Designing a minibinder against a Flavobacteriaceae N-acetyltransferase

The target is an N-acetyltransferase from Flavobacteriaceae, or possibly one domain of it, with this sequence: MNTNRLFFRNRTKELINKMLTYSTEEQMLFFGFSTKEQLISKLKRIKEALPKENVNYQIFDLIEKKNKIVIGSCGFHNWIKNHERSEIGYEIHKQYQNQGYMSEAIEKVINYGFQEMKLNRIEALIDPMNENSIRIITKYGFKQEGILRGHYKNNHEFEDSIMYSLLKSEYDFN

Its site combines a helical patch, where L15, M19, L29 and F30 lie near E25, E26 and the loop residue Y22, with a strand region containing F7, R9, I63, K68 and I69.

The binder has 63 residues and starts as: SEADRFLAKARKVARLYIPSDEDLDAFMKDLSKGVREIDAKSELTDKEKADLFQSALNDRLLR

Here is the predicted structure of the unmutated complex.
């Protein structure tokens, strides 16, 4: 799977569990991070996602074709197979943001979720202040369902999340 | 050397994608050749070499 500027590299749960046993330097090479702060933040998110029983995920590393470097990730976590739903997540390293990379990736990943993972419902939980993510998700037809008040604790402050969703019946396949 | 240290880390990362010992050894032999060619370029800074080492790994993993 690829786009005009991106290769997608599969990152399975088994691969992540194995990688978590690696050294800091090996982990930084795996994710394409240049600072330990990037790694610490990423590992915190992964560890928060992994402990849940019967939860699967399908994550892709995004590799920029020109320089062959990892610039972010996109995919699905909190995948509840018997309810055919999953939450889309994505991240672009700061120096590659606002260059259209995430829009380029999201269309392919949404299609993969509906076609290959057989999802009925894709969810997105977005920080209300993240105007770029809101713009991207609404561009692809996600509908706002509500606000999860005090959803995350971050730097000693509680933050809301906006719940967006997209149903398979609403998705226009190309 | 920095190339040797990189190649040791790269083998562990490549193992995640390449379960066969024979295929991994062949992969690492080819990667090592590319990394050593980059390392031999005296005009490159240590940072430029490190970036090119990582690029060489990812390019081969995508093949």
């Amino acid at each position: 799977m690829n786009t005009n500027r991106l290769f997608f590299r599969n990152r399975t749960k088994e691969l992540i569990n194995k990688m978590l046993t690696y050294s800091t330097e090996e982990q930084m090479l795996f994710f394409g991070f240049s600072t330990k702060e990037q790694l610490i933040s990423k590992l915190k998110r992964i560890k928060e996602a992994l402990p849940k029983e019967n939860v699967n995920y399908q994550i892709f590393d995004l590799i920029e074709k020109k320089n062959k470097i990892v610039i972010g990730s996109c995919g699905f976590h909190n995948w509840i197979k018997n309810h055919e739903r999953s939450e889309i997540g994505y991240e672009i390293h700061k120096q590659y943001q606002n260059q259209g990379y995430m829009s380029e990736a999201i269309e392919k990943v949404i299609n993969y979720g509906f076609q290959e993972m057989k999802l009925n419902r894709i969810e997105a939980l977005i920080d209300p202040m993240n105007e770029n993510s809101i713009r991207i998700i609404t561009k692809y037809g996600f509908k706002q369902e509500g606000i999860l008040r005090g959803h995350y604790k971050n730097n000693h402050e509680f933050e809301d999340s906006i719940m967006y969703s997209l149903l398979k019946s609403e998705y226009d396949f190309n | 050397s920095e190339a040797d240290r990189f190649l040791a880390k790269a083998r562990k990362v490549a193992r995640l994608y390449i379960p066969s010992d024979e295929d991994l050894d062949a992969f690492m032999k080819d990667l090592s050749k590319g990394v050593r060619e980059i390392d031999a370029k005296s005009e490159l800074t240590d940072k430029e070499k490190a970036d090119l080492f990582q690029s060489a790994l990812n390019d081969r993993l995508l093949r």

The binder's first helix covers the helical patch, while its third reaches the strands. Every structure and outcome here is a computational prediction, not a measurement.

What does K9->V do in the binder's first helix? It comes out ahead in the prediction and becomes the current lead. Lysine rests against the target's E25 and E26; valine keeps both and adds L29, plausibly extending the hydrophobic contact. Elsewhere, binder R5 gains a salt bridge to target E25, binder K12 loses its bridge to E26, and binder L62 reaches target K68.

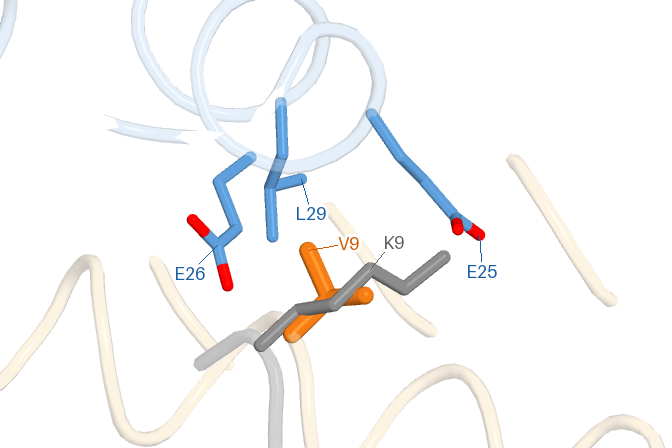
K9->V beside target E25, E26 and L29, with the old side chain gray, the new one orange and target residues blue. Only one of the repeated predictions is pictured each time, with dashes for its possible hydrogen bonds; only those that persist from model to model count as bonds in the text.

How about F6->P + K12->R + L16->I in the same helix? This variant falls far behind, with no reliable placement on the target. In the current lead, F6 touches target L29, K12 meets Y22 and E26, and L16 nestles into the helical patch. Proline may distort the helix, but the swaps cannot be judged separately.

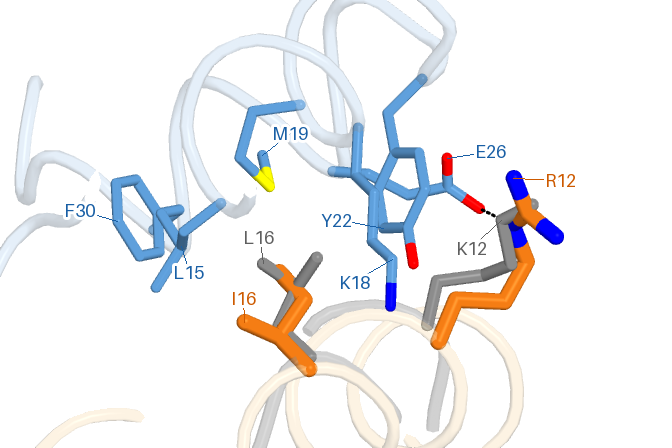
L16->I and K12->R near target L15, M19, Y22, E26 and F30.

Can the third helix take D51->F? The prediction puts it far behind. The aspartate only grazes target I69, yet with phenylalanine the binder has no dependable pose. So faint a contact does not explain the loss.

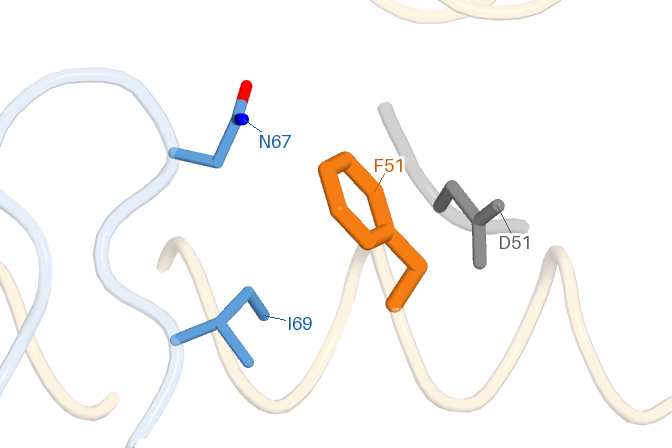
D51->F beside target N67 and I69.

What follows from F6->Y + D59->Q + L62->G? The variant trails by a wide margin, and its docking is uncertain. It alters the ring touching target L29, removes the charge paired with K68, and deletes the side chain lying against F7, I63 and K68. Any of these could contribute.

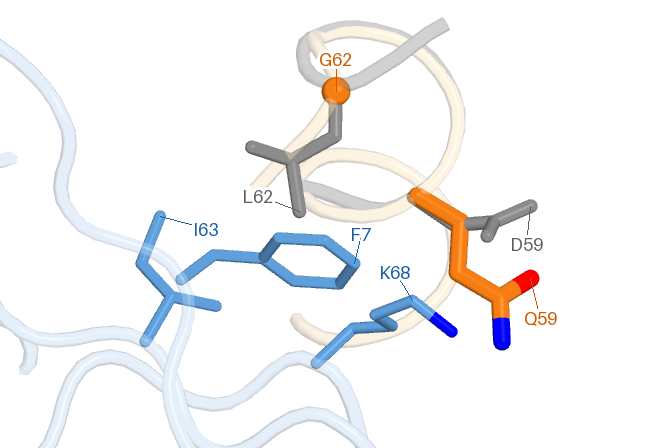
L62->G and D59->Q, overlaid on the earlier pose, near target F7, I63 and K68.

What happens when Y17->F removes a hydroxyl from the first helix? It comes out ahead and joins V9 in the current lead. Tyrosine hydrogen-bonds to target R9 and leans on R9 and L15. Phenylalanine gives up the bond, keeps both neighbours and also meets F30, suggesting that nonpolar fit matters more here.

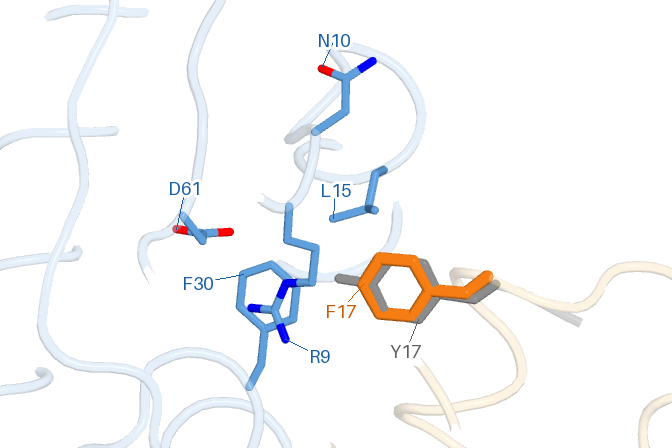
Y17->F among target R9, L15 and F30.

Where does V13->L + L57->N + L62->Y land? Far behind, without a trustworthy pose. In the current lead, V13 and L57 both touch target L29, V13 also meets F30, and L62 covers the strands. Added bulk or a polar group among these hydrophobic contacts could be responsible.

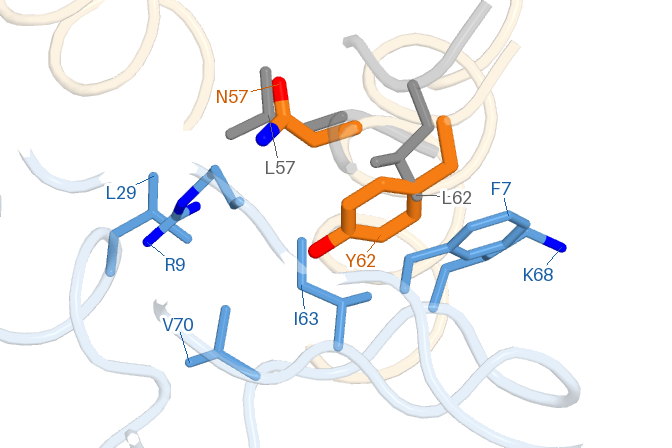
L62->Y and L57->N, overlaid on the earlier pose, near target F7, L29, I63 and K68.

And Q54->K, in the third helix? It comes out behind in the prediction. Glutamine spans the two parts of the site, touching target L29 and I69. Lysine retains only L29, so the missing strand contact may be the cost.

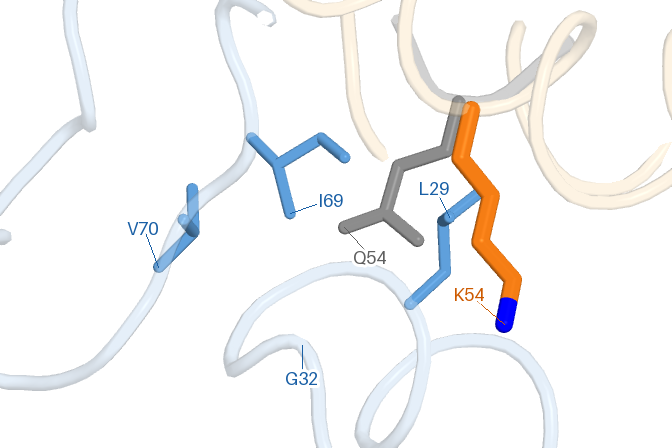
Q54->K near target L29 and I69.

What does A10->I bring to the first helix? The variant drops far behind and cannot be placed with confidence. Alanine just brushes target L29; perhaps there is too little room for a larger, branched side chain.

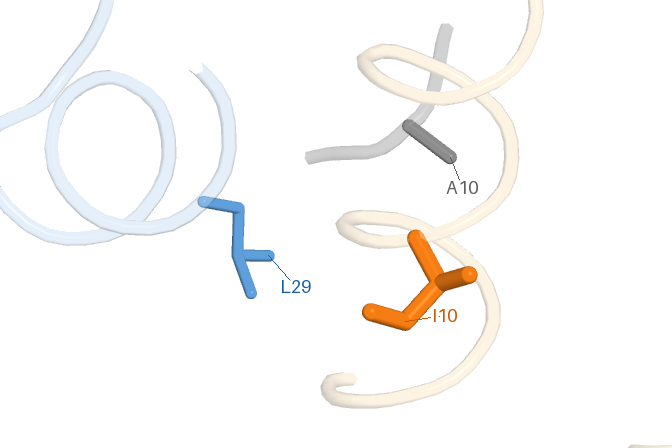
A10->I beside target L29.

How does V9->H + K12->R + V13->M fare? It too finishes far behind, its pose unresolved. Both valines sit against target L29 in the current lead, with K12 at Y22 and E26. Larger replacements may crowd this face, though no single swap is isolated.

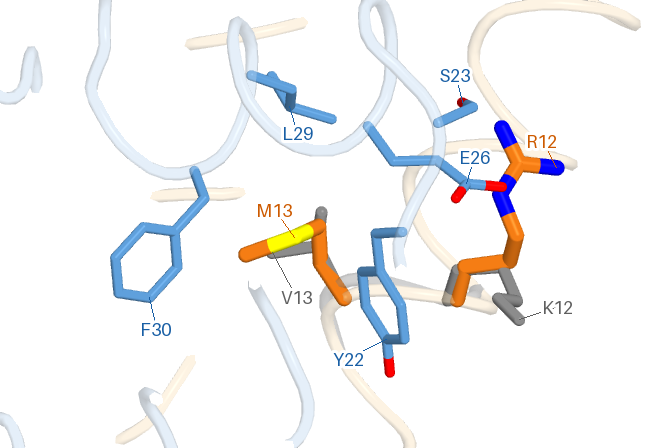
V13->M and K12->R, overlaid on the earlier pose, near target Y22, E26, L29 and F30.

What of V13->I + F17->Y + D59->E, each a close chemical relative? Together they come out far behind. Isoleucine adds target Y22, tyrosine trades F30 for the hydrogen bond to R9, and glutamate touches K68 without the salt bridge. Binder L62 also loses K68. New contacts elsewhere, including a bridge from binder K12 to target E26, apparently do not compensate.

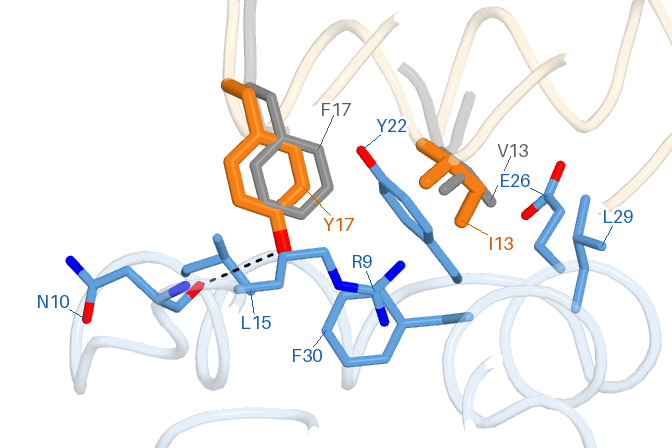
F17->Y and V13->I among target R9, L15, Y22, L29 and F30.

Does D59->S alone make a difference? Yes, it falls behind the current lead. Serine still touches target K68 from the third helix but cannot form aspartate's salt bridge, which suggests that the charge pair is useful.

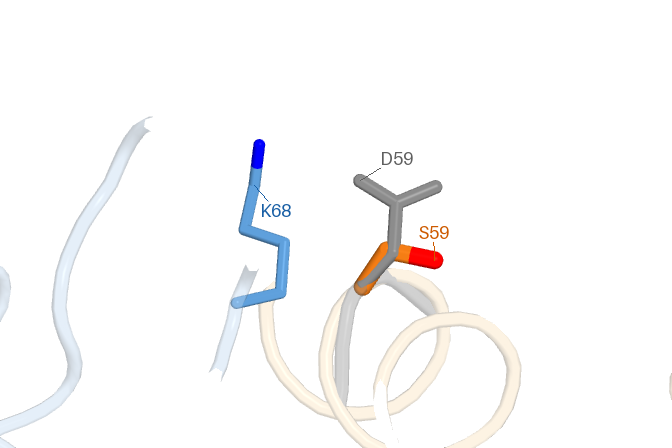
D59->S beside target K68.

What comes of V13->Y + Q54->Y + N58->D? This variant ends up behind, in a different pose. Binder position 13 leaves target L29 and F30 for K68, position 54 moves from L29 and I69 to F7 and K65, and position 58 hydrogen-bonds to M1 and N2 instead of the K68 backbone. Which swap drives the shift is unclear.

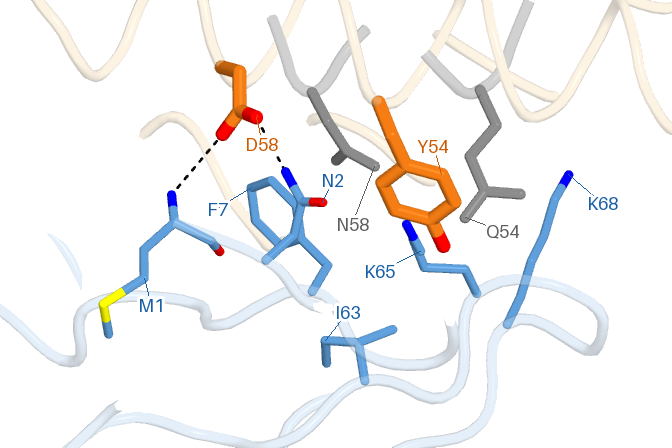
Q54->Y and N58->D, with the old binder overlaid on the new pose, near target M1, N2, F7 and K65.

How does the third helix respond to L62->R? The prediction leaves it far behind, with no convincing docking. Leucine lies against target F7, I63 and K68. Arginine probably suits neither the hydrophobic pair nor the positively charged lysine.

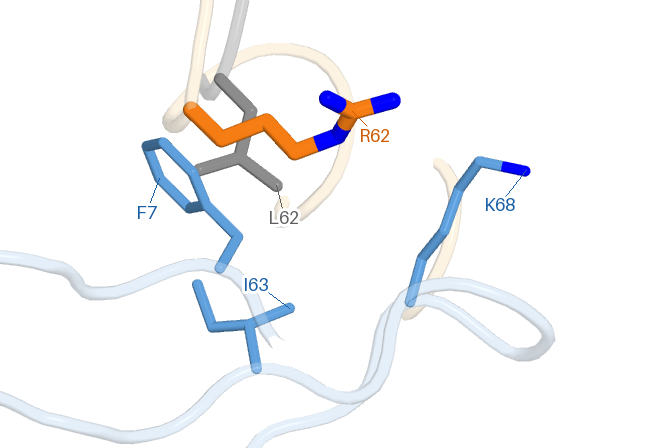
L62->R near target F7, I63 and K68.

Suppose the swaps are F17->Y + D51->F + Q54->A? The variant comes out behind. Tyrosine keeps target R9, L15 and F30, and phenylalanine settles against I69, but alanine loses L29 and only skims K68 and I69. Weaker packing at position 54 and the restored hydroxyl are both plausible causes.

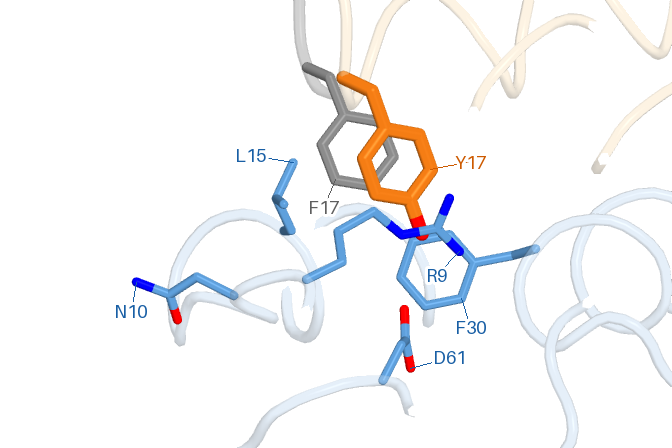
F17->Y among target R9, L15 and F30.

And what about K12->R + D51->F + F53->Y? It moves ahead in the prediction, and all three swaps enter the current lead. Arginine preserves lysine's contacts with target Y22 and E26, including the backbone hydrogen bond to Y22, and adds a salt bridge to E26. Binder F51 rests on target N67 and I69, while position 53 has no consistent target contact before or after. Since D51->F alone falls far behind on an earlier lead, its effect seems to depend on context, and no single swap earns the credit.

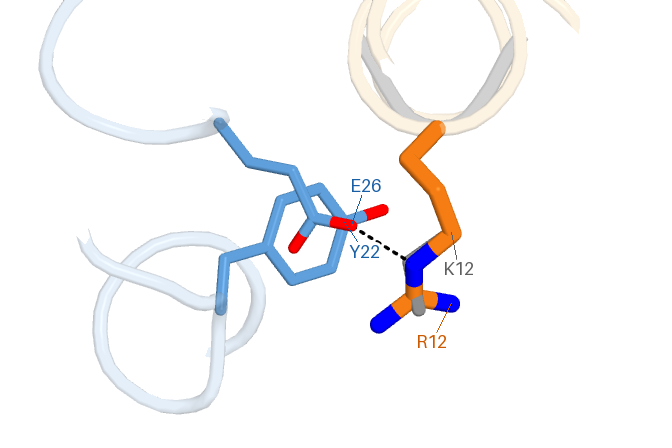
K12->R beside target Y22 and E26.

Where does R15->K + L16->V + Q54->N stand? Far behind the current lead. Valine keeps target L15 and Y22 but loses leucine's reach to K18, M19 and F30, and binder F17 slips off L15. Position 15 gives up only a faint touch on Y22, and asparagine retains L29 and I69, so the shorter side chain at 16 is the likeliest cause, though unproven.

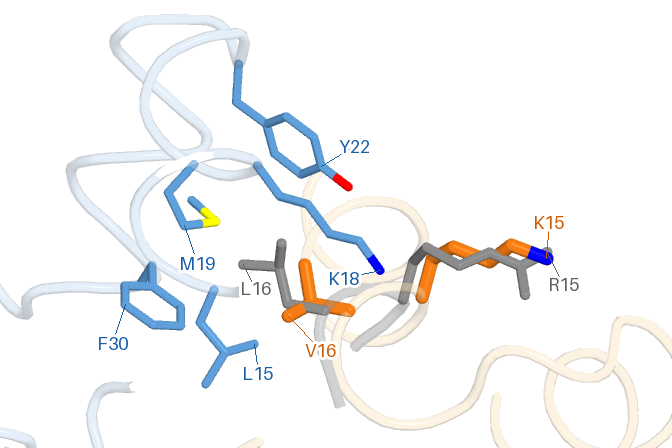
L16->V and R15->K near target L15, K18, M19, Y22 and F30.

The best design overall carries K9->V + K12->R + Y17->F + D51->F + F53->Y. It comes out far ahead of the start, with a confidently predicted interface: SEADRFLAVARRVARLFIPSDEDLDAFMKDLSKGVREIDAKSELTDKEKAFLYQSALNDRLLR

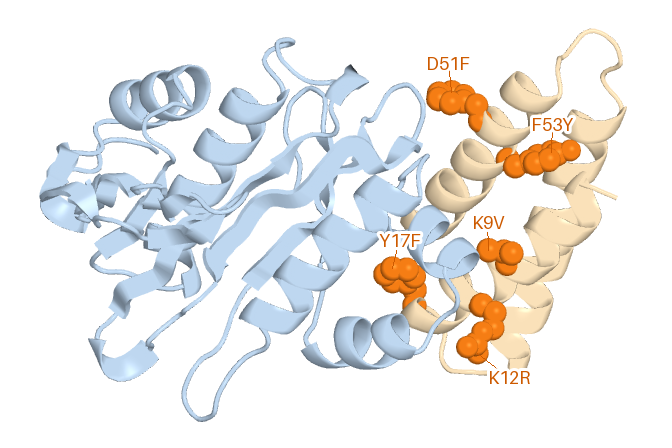
The final complex, with the target pale blue, the binder pale orange and the changed side chains as orange spheres.

What, then, does this target want? On the binder's first helix, the predictions favor a closely fitted hydrophobic face: F6, compact V9 and V13, and small A10 around target L29, with leucine at 16 and phenylalanine at 17 reaching L15 and F30. At its edge, binder R12 pairs with target E26, favored in combination with F51 and Y53.

On the third helix, they favor Q54 spanning target L29 and I69, S55 and N58 hydrogen-bonding to the backbone of N67 and K68, aspartate at 59 pairing with K68, and leucines at 57 and 62 against nonpolar surfaces. They argue against bulk at 10, positive charge at 54 or 62, and losing the salt bridge at 59. Less certainly, because those swaps come in groups, they also disfavor enlarging V13 or shortening L16.